User: The target is a putative partitioning-associated protein from Gammaproteobacteria.

Target sequence: MITDIDSIGIVTPVAFKEMLATGNVESASIQVSEKGLIIVLQLGASTRILGRSRGGARCFHSVDGAASVLLQHGIYQFNVDVEGWLPRTLTRNKGRSLLGKASDDL

Starting nanobody, numbered sequentially: DVQLVESGGGSVQAGGSLRLSCAASGRTDSIAIMAWFRQAPGKEREFVVAIFLIIDDTSYADSVKGRFTISVDNAKDTVYLQMNSLKPEDTAVYYCAALDVRKSRNLKYDYWGLGTQVTVSS

The two are predicted to dock like this:
């Protein structure tokens, strides 16, 4: 899990597309931060987080949302490291729970 | 596999225009990015423009923005490069490249054409 998102460099969506188009993205992954799921990019020897056009890291609430961005850019192979993340489908509020029961989840 | 064949190169005076074509053949249904690169004698190959086919978006090198336009005819599996306001600095061999999501485990272009010469005289 990434706990200091500000210490890692941000790449803008425009710069990301430029790096991808020039063959300079080595790999991509979906990882957990203190602010949600993020896309981490290996740009040569450099590690960067995909940002927003307005600045700051782009954060996602689901793996599906983050994966959709990667697929839209032609990145069909990537790692997902969700250590420290509790997905919405595993919370007590929606049903099946390791700590309690949900009558309509079975 | 995919084969890429460029055409449309030639000689033109500065200020002139040329239109390059890149015809793709073979198993083209998994191509996600098509791009143009160029290489002048004694220089490294440089990026010119790419089109991201899934999102229908483009990325241009700064040196060609406003002068070059990439377009696609999906019915013909052909990508075009319209080059306007040509300068002697645009003289190079132009290469078409394609990224295949089935093969591109390292996010590099998998297929390259043999190139077409563009010469811009002053």
């Amino acid at each position: 899990m990434i706990t200091d998102i500000d210490s890692i460099g941000i790449v803008t969506p425009v710069a990301f597309k430029e790096m991808l188009a020039t063959g300079n993205v080595e790999s991509a992954s979906i990882q957990v931060s203190e602010k949600g799921l993020i896309i981490v990019l290996q740009l040569g020897a450099s590690t960067r987080i995909l940002g927003r056009s307005r600045g700051g890291a782009r954060c996602f609430h689901s793996v599906d949302g983050a994966a959709s961005v990667l697929l839209q850019h032609g990145i069909y192979q990537f790692n997902v490291d969700v250590e420290g993340w509790l997905p919405r489908t595993l919370t007590r509020n929606k049903g099946r729970s390791l700590l309690g029961k949900a009558s309509d989840d079975l | 596999d995919v084969q890429l064949v460029e055409s449309g190169g030639g000689s033109v005076q500065a200020g002139g225009s040329l239109r390059l074509s890149c015809a793709a053949s073979g198993r083209t249904d998994s191509i996600a990015i098509m791009a143009w690169f160029r290489q002048a004698p004694g220089k490294e190959r440089e990026f010119v423009v790419a089109i991201f086919l899934i999102i229908d978006d483009t990325s241009y090198a700064d040196s060609v923005k406003g002068r070059f336009t990439i377009s696609v005819d999906n019915a013909k599996d052909t990508v075009y490069l319209q080059m306007n306001s040509l300068k002697p600095e645009d003289t190079a061999v132009y290469y078409c490249a394609a990224l295949d999501v089935r093969k591109s485990r390292n996010l590099k272009y998998d297929y390259w054409g043999l190139g077409t010469q563009v010469t811009v005289s002053s």

All binding outcomes here are predicted from modeled complexes, with neither structures nor affinities measured.

Does the N106L mutant outperform the starting nanobody at binding?

Model: No, it is predicted to underperform by far. The binder's Asn106, in CDR3, only grazes the target's Val25 and Glu26. With leucine there, no reliable complex emerges, a setback those faint contacts don't explain.

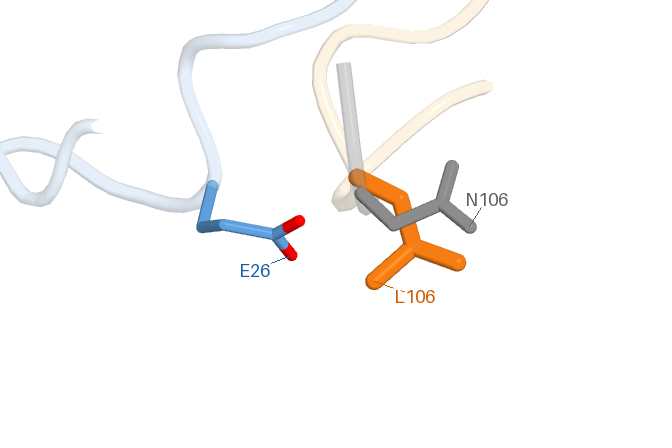
N106L near the target's Glu26, with the old side chain gray, the new one orange and target residues blue. Throughout, dashed lines are the polar contacts of just the one model drawn; the discussion ignores those that don't recur across predictions.

User: How would V101D, N106R and L107S together change the interaction?

Model: They are predicted to weaken it greatly, leaving no dependable binding mode. In the parent, Val101 rests against the target's Gly74 and Tyr76, and Leu107 against its Leu20, Val25 and Ile75. Making both polar plausibly sacrifices hydrophobic contact, though Arg106 may also contribute.

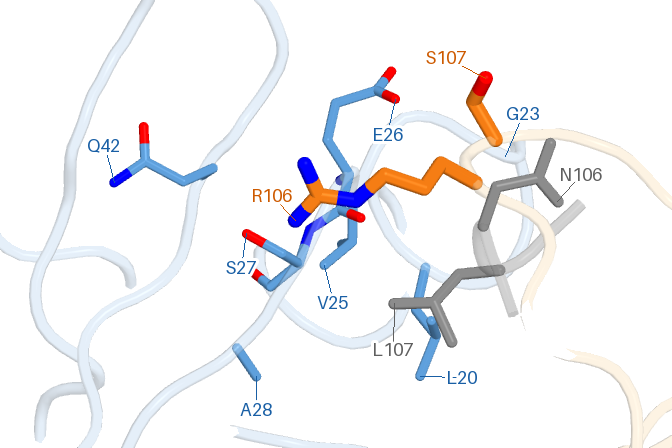
L107S and N106R overlaid on the parent's pose, near target Leu20, Val25 and Glu26.

User: Does combining F52V, L107F and Y109W improve affinity?

Model: No, predicted affinity drops sharply, and the mutant cannot be placed with confidence. The parent's Phe52, in CDR2, covers target Lys17, Leu20 and Ala21, while its Tyr109 lies against Ala21 and hydrogen-bonds to that residue's backbone. All three replacements are hydrophobic, so shape may be the problem, but none can be singled out.

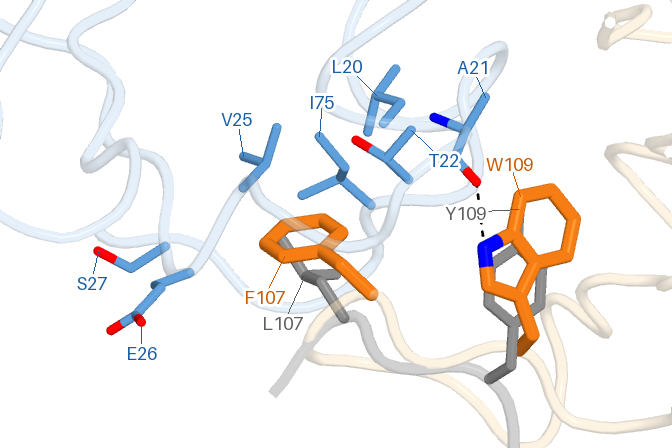
L107F and Y109W near target Leu20, Ala21 and Val25.

User: Is I55L expected to keep, gain or lose binding?

Model: It is likely to gain binding, and it becomes the parent. Leucine in this CDR2 position meets the same helical target residues as isoleucine, Gln72 and His73, while the binder's Arg105 loses its hydrogen bond and packing with target Gln77. The contacts don't explain the gain, although leucine's branching, farther from the backbone, may fit better.

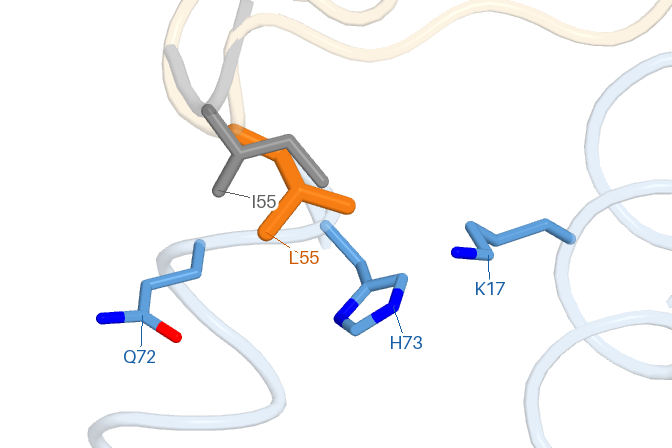
I55L beside target Lys17, Gln72 and His73.

User: Is the mutant with L55G, R105K and L107R a weaker or stronger partner?

Model: Much weaker, the predictions suggest, with no settled orientation. Glycine removes the side chain that meets target Gln72 and His73, and Arg107 brings charge to a position facing target Leu20, Val25 and Ile75. Either could be costly. R105K alters a residue that now only brushes target Gln77.

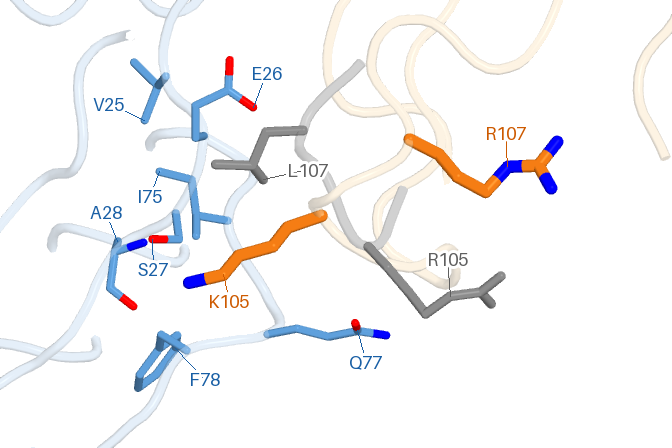
L107R and R105K overlaid on the parent's pose, near target Val25, Ile75 and Gln77.

User: Do L55W, R102S and N106S leave the target bound more firmly than the parent does?

Model: No, far less firmly in the modeling, which finds no convincing arrangement. The binder's Arg102 has no steady target contact and Asn106 very little. That makes bulky tryptophan against target Gln72 and His73 a suspect, though the serines could alter the CDR3 loop.

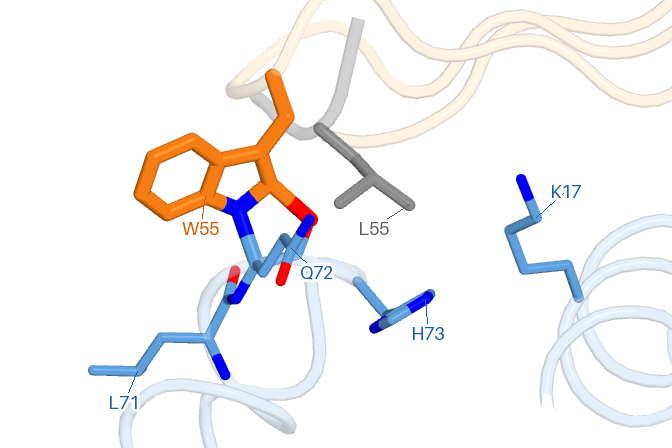
L55W beside target Lys17, Gln72 and His73.

User: Does F52E outperform the parent?

Model: No, it is predicted to do far worse, with no trustworthy placement. Glutamate might seem a good partner for the target's Lys17, but the phenylalanine it replaces also covers target Leu20 and Ala21. Putting a charge against that nonpolar surface is probably expensive.

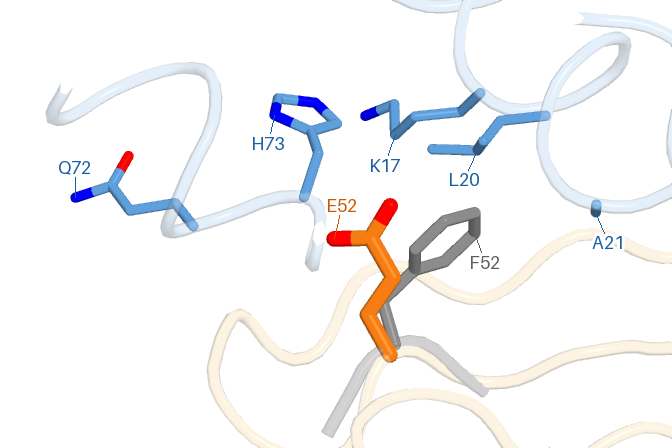
F52E overlaid on the parent's pose, near target Lys17, Leu20 and Ala21.

User: What would I54L, D57S and N106I do to the interaction?

Model: They would weaken it severely, by prediction, and the binding mode becomes uncertain. Serine cannot reproduce the salt bridge from the binder's Asp57 to target Lys17. However, I54L also reshapes a contact with target Gln72, and N106I changes CDR3, so the bridge's own worth is unresolved.

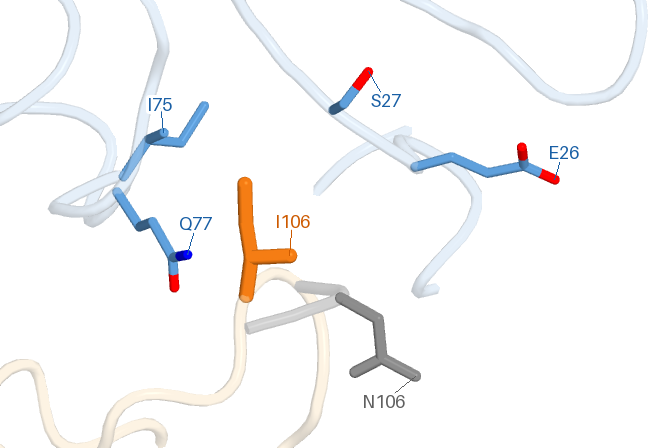
N106I near target Glu26, Ile75 and Gln77.

User: Does N106L improve affinity now that the parent carries Leu55?

Model: No, computed affinity again falls steeply, without a credible complex. Asn106 still only skims target Val25 and Glu26, and having leucine at binder position 55 does not change the result.

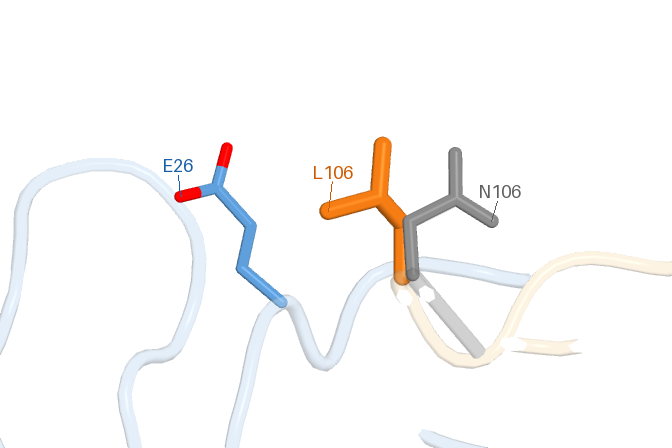
N106L near target Glu26.

User: Should L55N keep, gain or lose binding?

Model: It is expected to lose a great deal. Where leucine lies against target Gln72 and His73, asparagine scarcely reaches Gln72, and the binder's Ile54 loses its contact there too. A new contact between binder Ala50 and target Ala21 does not compensate. The two side chains are similar in size, so leucine's nonpolar character probably matters.

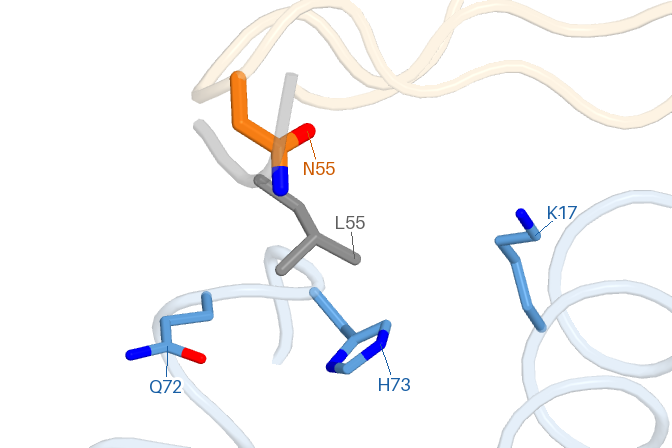
L55N beside target Lys17, Gln72 and His73.

User: Do F52P, S59A and N106S make a weaker or stronger partner?

Model: A far weaker one, it appears from the modeling, with no clear way of docking. Proline removes the ring covering target Lys17, Leu20 and Ala21 and constrains the CDR2 backbone. It is the likeliest cause, since the binder's Ser59 and Asn106 make only marginal contacts, but it is not isolated here.

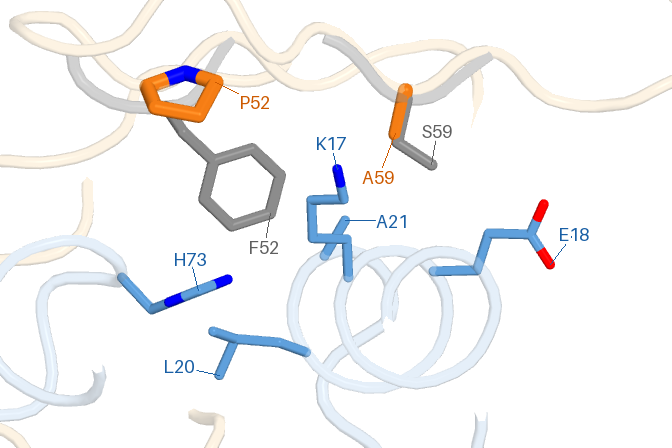
F52P and S59A overlaid on the parent's pose, near target Lys17, Glu18 and Ala21.

User: Does S59N hold the target more firmly than the parent does?

Model: No, less firmly, according to the prediction. The binder's Ser59 lightly touches target Lys17, Glu18 and Ala21, whereas the longer asparagine presses against Glu18. Closer contact need not be favorable, and the contacts alone don't account for this loss.

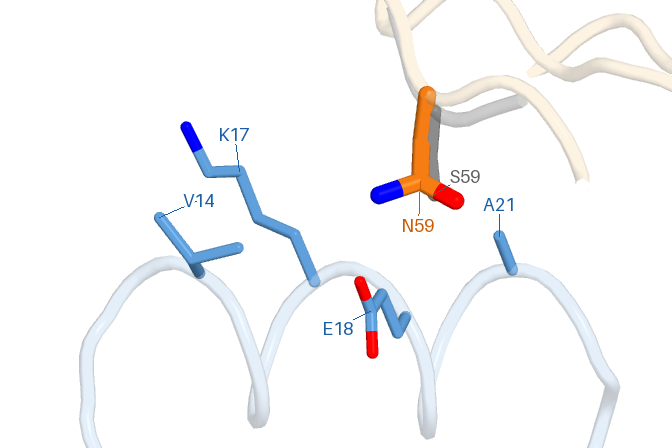
S59N near target Lys17, Glu18 and Ala21.

User: Does the mutant with L99R, S104D and N106L outperform the parent?

Model: Yes, it is predicted to outperform, and it becomes the new parent with all three mutations. Leu99 hardly reaches target Gly74, but Arg99 hydrogen-bonds to the backbone of target Leu20. Asp104 meets target Gln77, where serine had no steady contact, and Leu106 settles against target Val25 and Ile75.

Meanwhile the binder's Leu107 leaves Ile75 and picks up target Asn24 and Glu26, and its Lys108 loses a hydrogen bond to target Gly23 and a salt bridge with Glu26. CDR3 seems to rearrange, which may be why Leu106 is accommodated here despite doing so poorly alone.

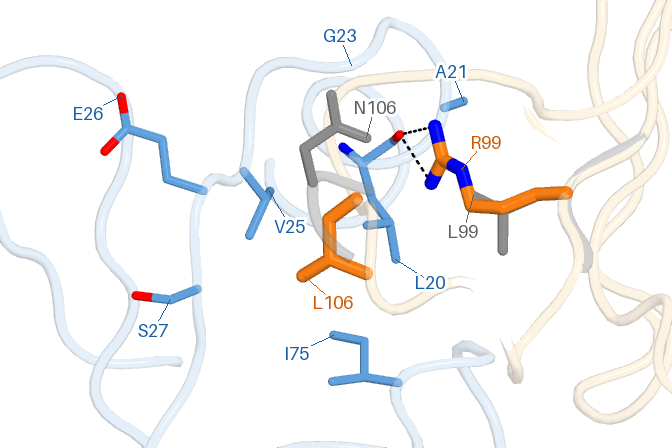
N106L and L99R near target Leu20, Val25 and Ile75, with the previous binder overlaid on the new pose.

User: How would F52I, S59N and Y109G affect the interaction?

Model: They are expected to weaken it drastically, and no position on the target is well supported. Two aromatic rings disappear: Phe52, which now also reaches target His73, and Tyr109, which lies against target Ala21. S59N was already unfavorable alone, so all three may contribute.

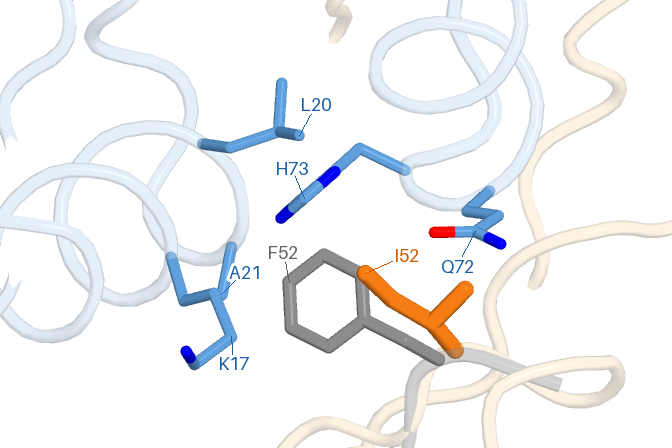
F52I overlaid on the parent's pose, near target Leu20, Ala21 and His73.

User: Does F52W improve affinity?

Model: No, modeled affinity drops a long way. Tryptophan keeps phenylalanine's contacts with target Lys17, Leu20, Ala21 and His73, and even adds a hydrogen bond to the His73 backbone. But the binder's Ile33 loses target Leu20, its Ile54 loses target Tyr76, and its Leu55 loses a backbone-to-backbone hydrogen bond with target Gln72. The larger ring may push its neighbors away from the target.

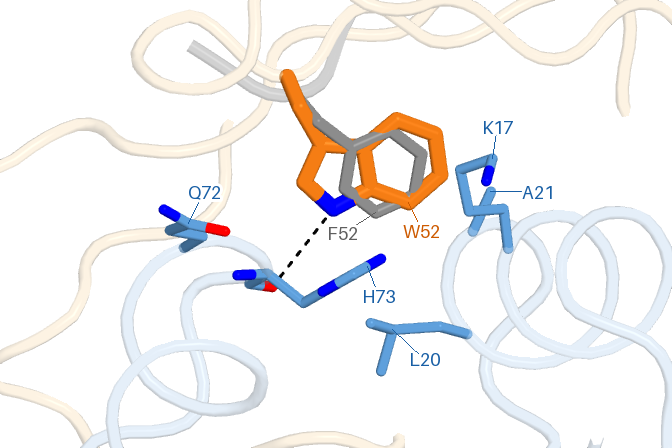
F52W among target Lys17, Leu20, Ala21 and His73.

User: Would going back with L55I keep, gain or lose binding?

Model: It is likely to lose binding. Isoleucine still meets target Gln72 and His73, but lacks the contact with Lys17 and the backbone hydrogen bond to Gln72 that leucine has in this parent. The binder's Ile33 also loses target Leu20. Leucine is thus favored in both backgrounds, probably for its shape.

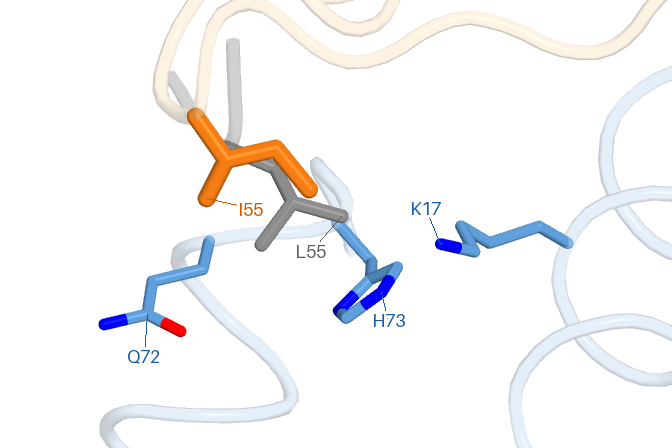
L55I beside target Lys17, Gln72 and His73.

User: Is R99N a weaker or stronger partner?

Model: Weaker, as modeled. Asparagine loses arginine's hydrogen bond to the backbone of target Leu20 and only grazes target Gly74, much as the original leucine did. The binder's Val101 gains a hydrogen bond from its backbone to target Gln77, but that is not enough. Arginine's reach appears to be useful here.

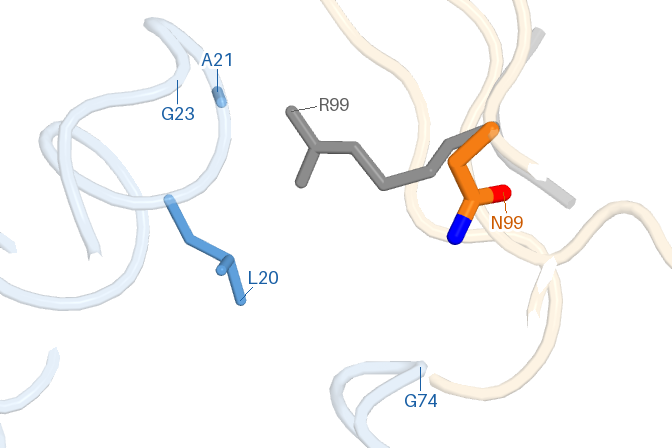
R99N near target Leu20 and Gly74.

User: Does F52M leave the target more firmly bound?

Model: No, the predicted hold is much looser. Methionine keeps target Lys17 and Leu20 but misses Ala21 and His73. The binder's Leu55 loses its backbone bond to target Gln72, and its Asp57 and Asp104 lose packing with target Lys17 and Gln77, respectively. Added contacts from binder Ala50 and Leu107 don't make up for this. A flexible hydrophobic chain seems a poor substitute for the flat ring.

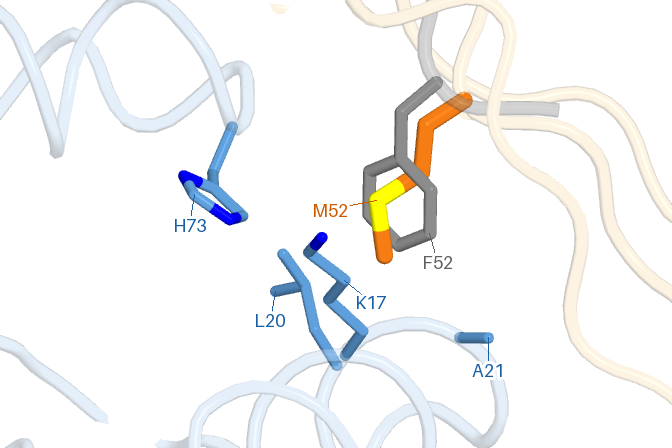
F52M among target Lys17, Leu20, Ala21 and His73.

User: Does Y109R outperform the parent?

Model: No, it is predicted to fall far behind, and no reliable complex forms in the model. The binder's Tyr109 both lies against target Ala21 and hydrogen-bonds to its backbone. Arginine can donate hydrogen bonds too, but its charged, flexible side chain probably cannot cover this small nonpolar residue in the same way.

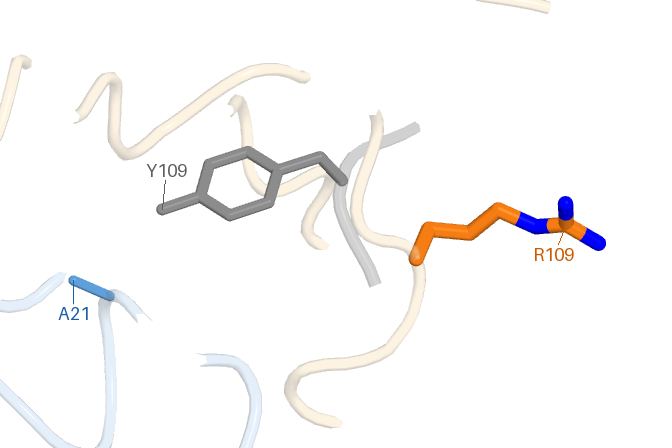
Y109R beside target Ala21.

User: Which design is best overall, and what does this target want from a binder?

Model: The best carries I55L, L99R, S104D and N106L. It is predicted to bind far better than the start, though its modeled interface is only moderately confident.

Final sequence: DVQLVESGGGSVQAGGSLRLSCAASGRTDSIAIMAWFRQAPGKEREFVVAIFLILDDTSYADSVKGRFTISVDNAKDTVYLQMNSLKPEDTAVYYCAARDVRKDRLLKYDYWGLGTQVTVSS

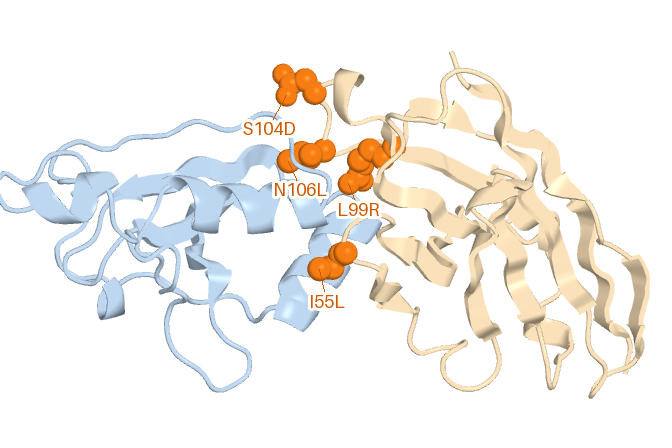
The final complex, with the target pale blue, the binder pale orange and side chains that differ from the start as orange spheres.

The predictions favor close-fitting nonpolar cover of the target's helical Leu20 and Ala21. The binder's Phe52 does this better than any replacement tried, and Tyr109 adds a ring and a backbone hydrogen bond at Ala21. Binder Ile33 and Phe47 border this patch, and Asp57 pairs with target Lys17, though none of these three is tested alone.

Against target Gln72 and His73, the predictions prefer leucine at binder position 55, with Ile54 and Val101 reaching target Tyr76 nearby. In CDR3 they favor a long hydrogen-bond donor, Arg99, directed at the backbone of target Leu20. Leu106 against target Val25 and Ile75 is favored only in the company of Arg99 and Asp104.

They argue against a charged, larger or more flexible residue at binder position 52, asparagine at 55, 59 or 99, and arginine at 109. Above all, they favor preserving the fit of neighboring residues over adding an isolated contact.